# Mutating a minibinder against an Erysipelotrichales protein

The starting design was a 68-residue minibinder with two helices, and it had no reliably predicted way of sitting on its target. That target was a putative pyridoxamine 5'-phosphate oxidase domain-containing protein from Erysipelotrichales, or possibly just one domain of it.

Target sequence: MDKIYNIYQINSFLFDAKVIHLSVVENNKAKSCPIEMHMYYDHKLMFAIGTDNPLYQSMKTNPHICLTAYRNDRKWFRYTGKAVFENDPRYSQMMIRRCPTLTRYYNNTTGYQLMMFHLEDSSSYIIDEFNNTFRTTI

Starting design: MDKEEKRDVLKNMKILISDIKIDEAALKEELSKQETAGVKKVIKDLKEELATLFKMMPEFTEYFKKKL

Backbone model:
């Protein structure tokens, strides 16, 4: 099938999936954890990780990661590339405006920060339940 | 545009409208503070959100013409 998924379909897919699985390389070994936050904003598809998450340091050491998300219709998303953290604090501020309960975890009292990142040098696919692979425009 | 794609775009429009509402509240706050730099920053965000929304509307106009 020649369908190509656009950014609006991917953004909606990520909302439907709710959970994104982050995979990193640490000391030549795979590690993974769930993350829940993404944002399409300012023409950027971004994801969030807190500085409280141990995999944050793994990503700083080796930025080559994979993100997957599974939806209840048995389709899933795979997004592989080099994580690049956003230096502009506006992006994490916008994420917090969208989800104010994040201030319970990311504040001056806990000392943790919410970090936004995007992928560069990347590839992305939607895969259906029959393992047919579909390209995306991201 | 098929039904699934149209549903996804509508969902993104709702998210974008929510962003616009958030930034409207931020603009009111900056105006009450009389912070010129803050006002300019939020206006820039609102302009980008509106431009994105208008880009999405032509795609839906053809869909609605066919359904109405």
């Amino acid at each position: 099938m020649d369908k190509i998924y656009n950014i609006y379909q991917i953004n909606s897919f990520l909302f439907d999936a709710k959970v994104i699985h982050l995979s990193v390389v640490e000391n030549n070994k795979a590690k993974s954890c769930p993350i829940e936050m993404h944002m399409y904003y300012d023409h950027k598809l971004m994801f969030a990780i807190g500085t409280d998450n141990p995999l944050y340091q793994s990503m700083k050491t080796n930025p080559h990661i994979c993100l997957t998300a599974y939806r209840n219709d048995r389709k899933w998303f795979r997004y592989t590339g080099k994580a690049v953290f956003e230096n502009d604090p506006r992006y994490s501020q916008m994420m917090i405006r969208r989800c104010p309960t994040l201030t319970r975890y990311y504040n001056n009292t806990t000392g943790y920060q919410l970090m936004m990142f995007h992928l560069e040098d990347s590839s992305s696919y939607i895969i259906d339940e029959f393992n047919n692979t579909f390209r995306t425009t991201i | 545009m098929d039904k699934e794609e149209k549903r996804d775009v509508l969902k993104n429009m709702k998210i974008l409208i929510s962003d616009i509402k958030i930034d409207e509240a931020a603009l009111k706050e900056e105006l009450s503070k009389q912070e010129t730099a803050g006002v300019k920053k939020v206006i820039k965000d609102l302009k980008e959100e509106l431009a994105t929304l208008f880009k999405m509307m032509p795609e839906f106009t053809e869909y609605f013409k066919k359904k109405l």

All the structures and binding outcomes described here were computed, and none was measured. At each step, a script mutated the best design so far, called the incumbent.

1. Binder glutamate 4 was changed to valine and isoleucine 15 to glutamine, both in the first helix and neither with dependable contacts. The binder carrying this pair roughly matched the incumbent in predicted binding, so the starting design stayed. Gln15 rested against target Arg98, apparently to little benefit, and Val4 found no lasting partner.

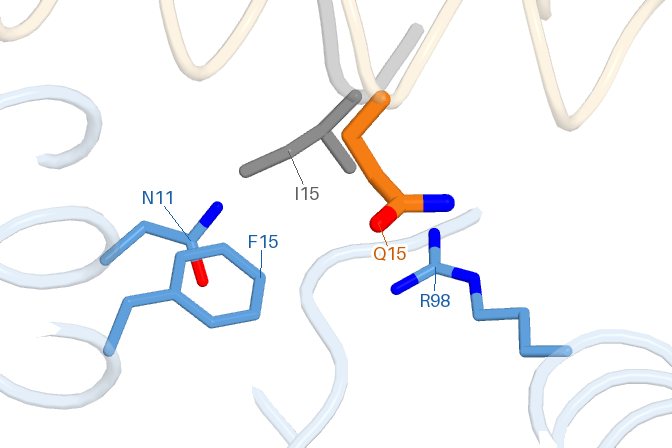
Isoleucine 15 to glutamine, with the old side chain in gray, the new one in orange, and target Asn11, Phe15 and Arg98 in blue. These views use one predicted model apiece and draw its polar contacts as dashes; the discussion ignores those that don't recur across predictions.

2. Aspartate 8 to tyrosine in the binder's first helix was paired with lysine 41 to arginine in its second. Neither original residue could be placed against the target. When these mutations were introduced, predicted binding weakened, and they were dropped. The variant's placement was also uncertain, leaving no contacts to explain the decline.

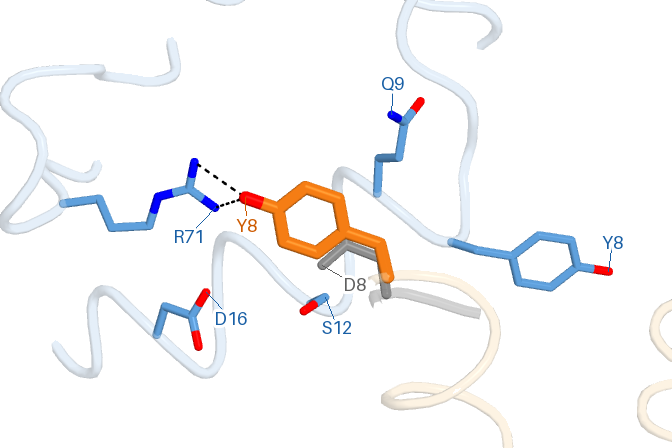
Aspartate 8 to tyrosine, with target Tyr8, Gln9, Ser12, Asp16 and Arg71.

3. Valine 9 went to threonine and isoleucine 22 to glutamate, replacing two hydrophobic residues of the binder's first helix whose partners were unknown. This variant was predicted to associate less readily than the incumbent and was discarded. It found no clear position either. Losing nonpolar surface may have hurt, though neither mutation was tested alone.

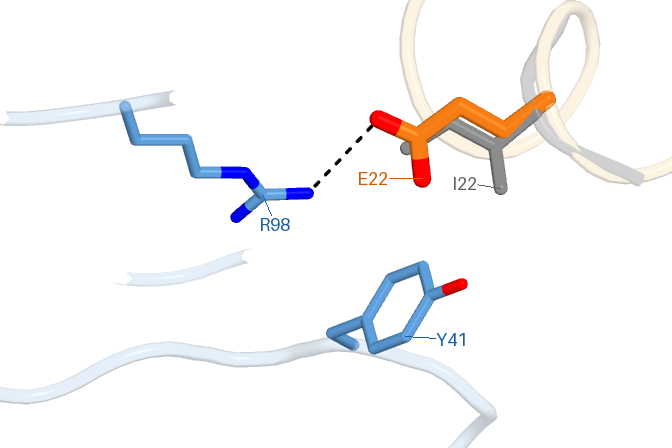
Isoleucine 22 to glutamate, with the old binder laid onto the new pose and target Tyr41 and Arg98 drawn.

4. Asparagine 12 to serine in the binder's first helix came with phenylalanine 60 to methionine in its second, again with no trustworthy contacts beforehand. Taken together, they appeared to favor modelled binding strongly, and the variant became the incumbent. The binder now had a defined position, with its Ser12 against target Tyr8, while Met60 made no consistent contact. A small serine may let the helix approach the aromatic ring more closely, but the credit belongs to the pair.

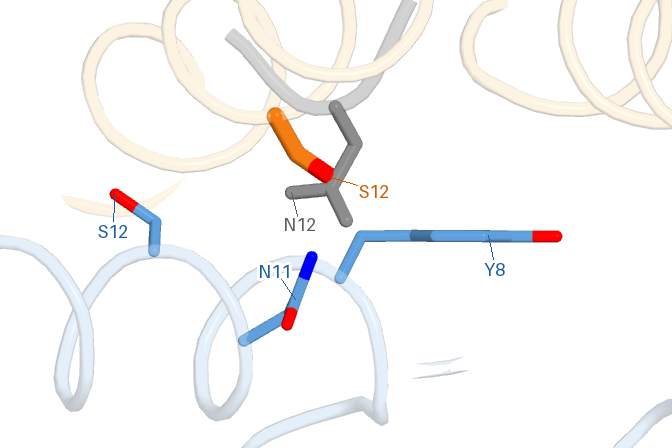
Asparagine 12 to serine, with target Tyr8, Asn11 and Ser12.

5. Binder glutamate 49, which formed a salt bridge from the second helix to target Arg98, was mutated to tyrosine. The variant's predicted affinity sank far below the incumbent's, so glutamate stayed. The binder could no longer be placed with confidence, plausibly because a bulky neutral ring cannot replace a carboxylate beside arginine.

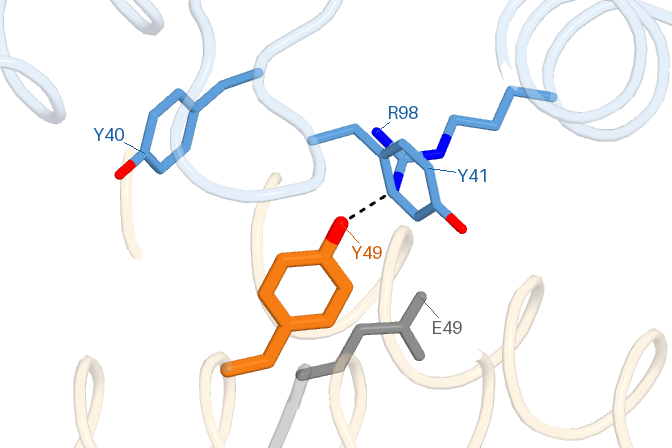
Glutamate 49 to tyrosine, with target Tyr40, Tyr41 and Arg98.

6. This step changed binder alanine 26 to leucine and lysine 44 to glycine. Ala26 had nestled against target Arg97, and Lys44 had sat near the similarly charged target Arg90. The resulting binder fell far short of the incumbent in computed binding and was set aside. Its placement became uncertain. Leucine may have crowded the interface, or glycine may have loosened the second helix, outweighing any relief from repulsion.

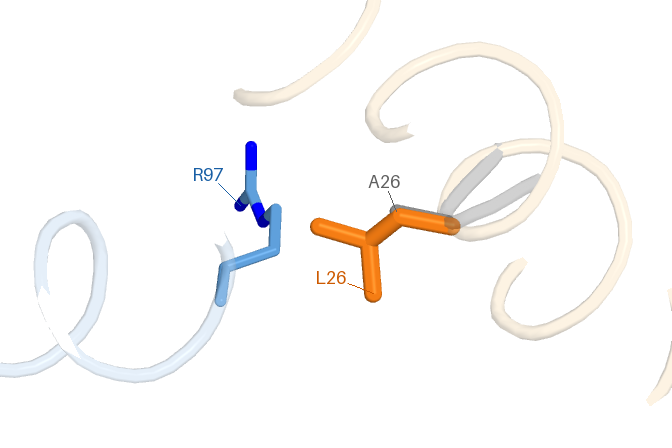
Alanine 26 to leucine, with the variant laid onto the earlier design's pose and target Arg97 drawn.

7. Binder alanine 26, still against target Arg97, was changed to isoleucine alone. With this mutation, predicted binding weakened sharply, and alanine was retained. No dependable arrangement emerged. Both larger side chains tried here accompanied large losses, suggesting that this spot on the first helix had little spare room.

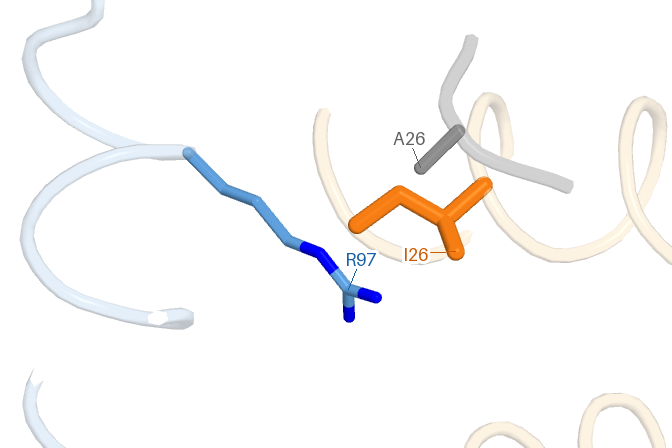
Alanine 26 to isoleucine, with target Arg97.

8. Aspartate 23 to alanine removed a charge on the binder's first helix that had formed salt bridges with target Arg97 and Arg98. The variant was predicted to associate more readily than the incumbent and replaced it. Ala23 had no regular partner, but contacts changed elsewhere. Binder Asp8 traded a backbone hydrogen bond with target Ser12 for a side-chain one, and binder Val42 met target Met94. Binder Glu4 lost its hold on target Tyr5, and binder Asp45 came near the like charge of target Asp42. Alanine's preference for helices, or the adjusted fit, may have outweighed the lost salt bridges.

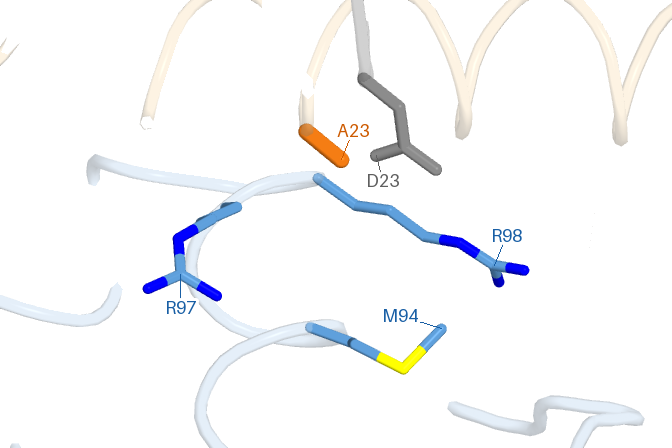
Aspartate 23 to alanine, with target Met94, Arg97 and Arg98.

9. Binder glutamate 49, which now lay against target Tyr8 and hydrogen-bonded to it, was mutated to valine. On its own, this appeared to disfavor modelled binding heavily, and it was rejected. The binder lost its defined position. Valine is shorter, lacks a hydrogen-bonding side chain and suits helices less well, any of which could have contributed.

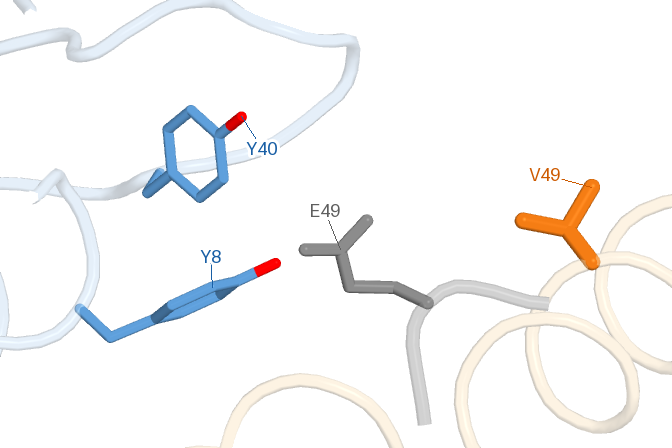
Glutamate 49 to valine, with the variant laid onto the earlier design's pose and target Tyr8 and Tyr40 drawn.

10. Binder methionine 13 went to isoleucine and valine 42 to lysine. Met13 had no persistent target contact, whereas Val42 touched target Met94. Expected affinity dropped far below that of the incumbent, which stayed. The variant had no reliable placement. Putting a charge at a nonpolar contact is one possible cause, though the mutation at position 13 could also have disturbed the binder's fold.

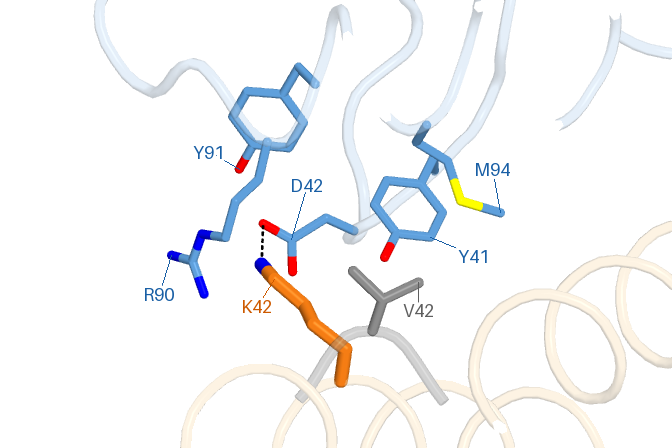
Valine 42 to lysine, with target Tyr41, Asp42, Arg90, Tyr91 and Met94.

11. Isoleucine 15 to alanine and glutamate 49 to glutamine altered binder residues that had contacted target Phe15 and Tyr8, respectively. This binder greatly underperformed the incumbent in predicted binding and was not kept. Its position on the target was unresolved. Glutamine preserves glutamate's shape, hinting that the charge mattered, but trimming the hydrophobic contact with Phe15 could equally explain the loss.

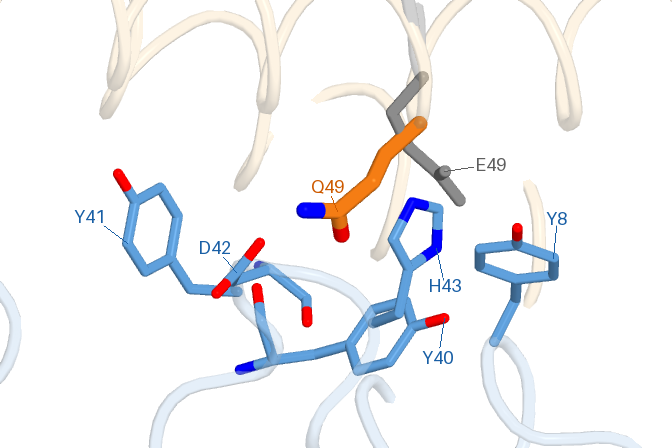
Glutamate 49 to glutamine, with target Tyr8, Tyr40, Tyr41, Asp42 and His43.

12. Glutamate 49 to valine was combined with leucine 53 to glutamine. Both original residues had leaned on target Tyr8 from the binder's second helix. When the pair was introduced, computed binding weakened greatly, and the incumbent stood. Once more there was no settled arrangement. Val49 alone had produced a large loss, so this step revealed little about Gln53.

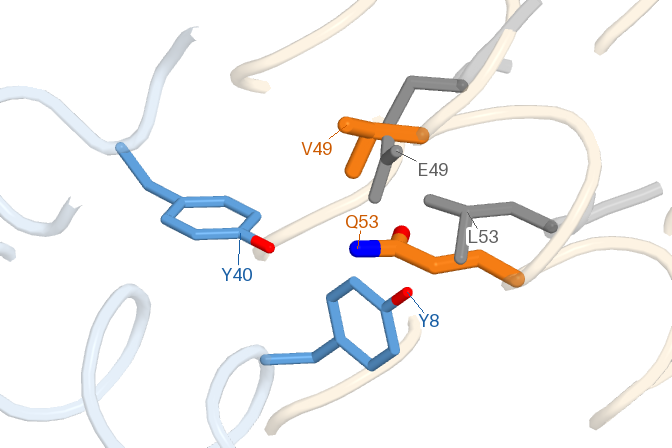
Glutamate 49 to valine and leucine 53 to glutamine, with target Tyr8 and Tyr40.

13. Binder arginine 7, a first-helix residue without a stable target partner, was changed to tyrosine. The variant was predicted to associate about as readily as the incumbent, so arginine remained. Tyr7 only grazed target Ser12 and Asp16, probably burying too little of its ring to matter.

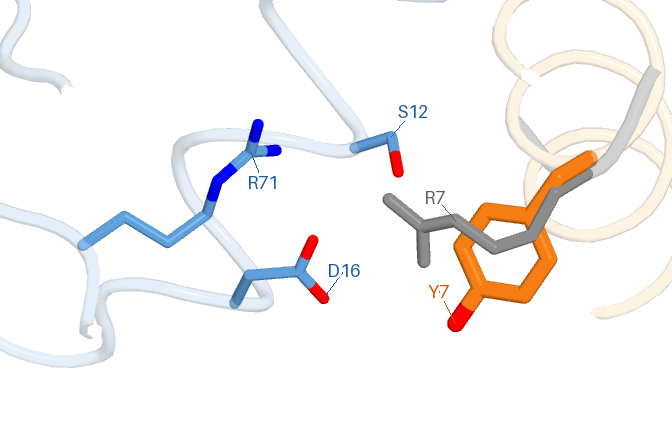
Arginine 7 to tyrosine, with target Ser12, Asp16 and Arg71.

14. Binder isoleucine 22 was changed to leucine and leucine 53 to glutamine. Ile22 had rested on target Arg97, and Leu53 on target Tyr8. Together the mutations appeared to favor predicted binding, and both were carried forward. The binder shifted, with Leu22 lying against target Arg97 and Arg98, and Gln53 against target Tyr41. Binder Ser12 gained hydrogen bonds to target Asn11 and the backbone of target Tyr8. Binder Asp45 replaced Lys41 against target Arg90, while binder Val42 left target Met94. The new hydrogen bonds and reduced repulsion may explain the gain, which cannot be assigned to either mutation alone.

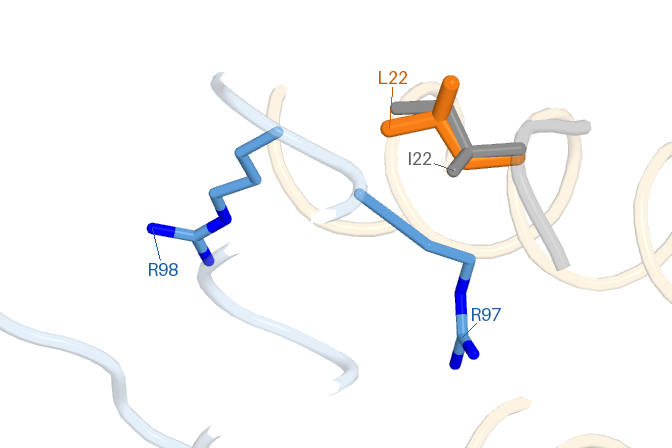
Isoleucine 22 to leucine, with target Arg97 and Arg98.

15. Lysine 3 to glutamate and proline 58 to alanine changed one residue in each binder helix, neither in sustained contact with the target. The variant's predicted affinity rose above the incumbent's, and it took over. Neither new residue engaged the target steadily, although binder Lys11 gained a contact with target Phe15. The benefit may have been indirect, since glutamate suits the start of a helix and alanine restores the backbone hydrogen-bond donor that proline lacks.

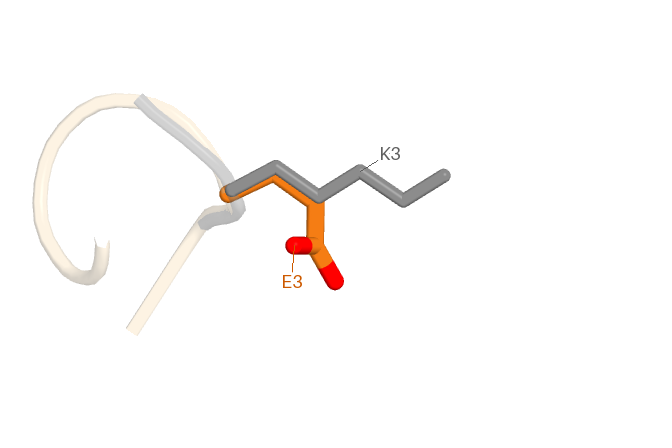
Lysine 3 to glutamate, with no target residue near enough to be drawn.

16. Leucine 46 to arginine and glutamate 59 to arginine added positive charge to the binder's second helix. Leu46 had brushed target Arg97, and Glu59 had hydrogen-bonded to target His43. This binder about matched the incumbent in modelled binding and was not adopted. Arg46 hydrogen-bonded to target Gln93 but sat near the positive Arg97, while Arg59 simply lay against His43. Binder Glu49 exchanged contact with target Tyr41 for target Arg90. The gains and costs probably cancelled.

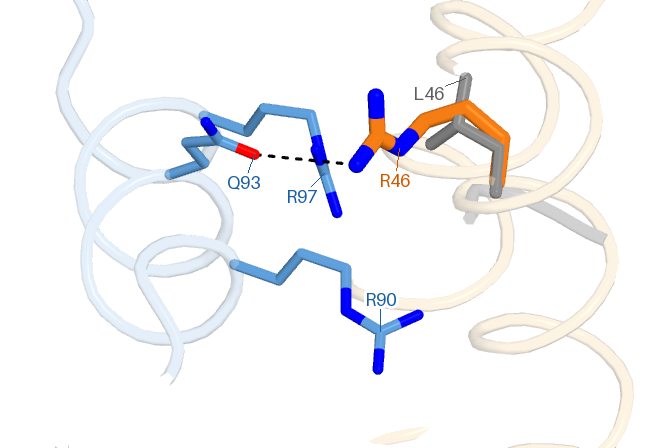
Leucine 46 to arginine, with target Arg90, Gln93 and Arg97.

The best design overall came from step 15 and was predicted to bind far better than the start, with a confidently modelled interface. It carried lysine 3 to glutamate, asparagine 12 to serine, isoleucine 22 to leucine, aspartate 23 to alanine, leucine 53 to glutamine, proline 58 to alanine and phenylalanine 60 to methionine.

Final design: MDEEEKRDVLKSMKILISDIKLAEAALKEELSKQETAGVKKVIKDLKEELATQFKMMAEMTEYFKKKL

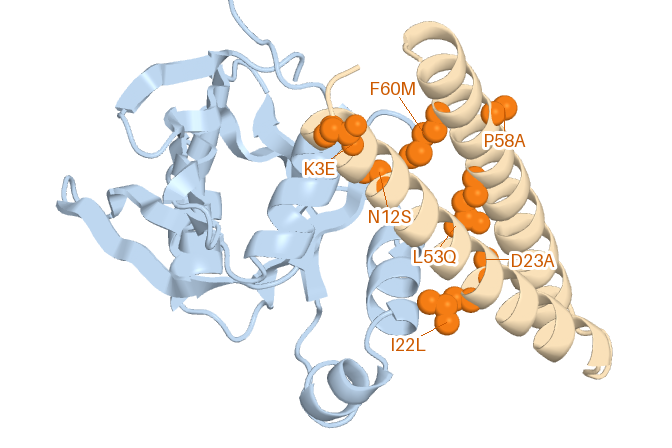
The whole final complex, with the target in pale blue, the binder in pale orange and side chains that differ from the start as orange spheres.

The predictions favor a binder that covers this target's aromatic residues. In the final model, binder Val9, Ser12, Met60 and Tyr63 gathered around target Tyr8, with position 12 apparently suited to a small side chain that can hydrogen-bond. Hydrophobic binder Ile15 and the long chain of Lys11 covered target Phe15, while binder Thr52, Gln53 and Met56 lay against target Tyr41.

They also favor complementary charges around that patch. Binder Asp19, Glu48 and Glu49 paired with target Arg98, Arg90 and Arg97, respectively, and binder Leu22 added nonpolar contact with Arg97 and Arg98. Binder Glu4 met target Lys3, Arg71 and Lys75, and binder Arg7 and Lys11 paired with target Asp16. Many of these contacts were never tested singly. The firmest preference is for glutamate at binder position 49, since every variant that replaced it fared far worse.

Elsewhere on the binder, the predictions favor alanine over aspartate at position 23 and argue against bulk at 26. More tentatively, because the mutations came in pairs, they favor avoiding lysine at 42, glutamate at 22, and glycine or proline within the second helix.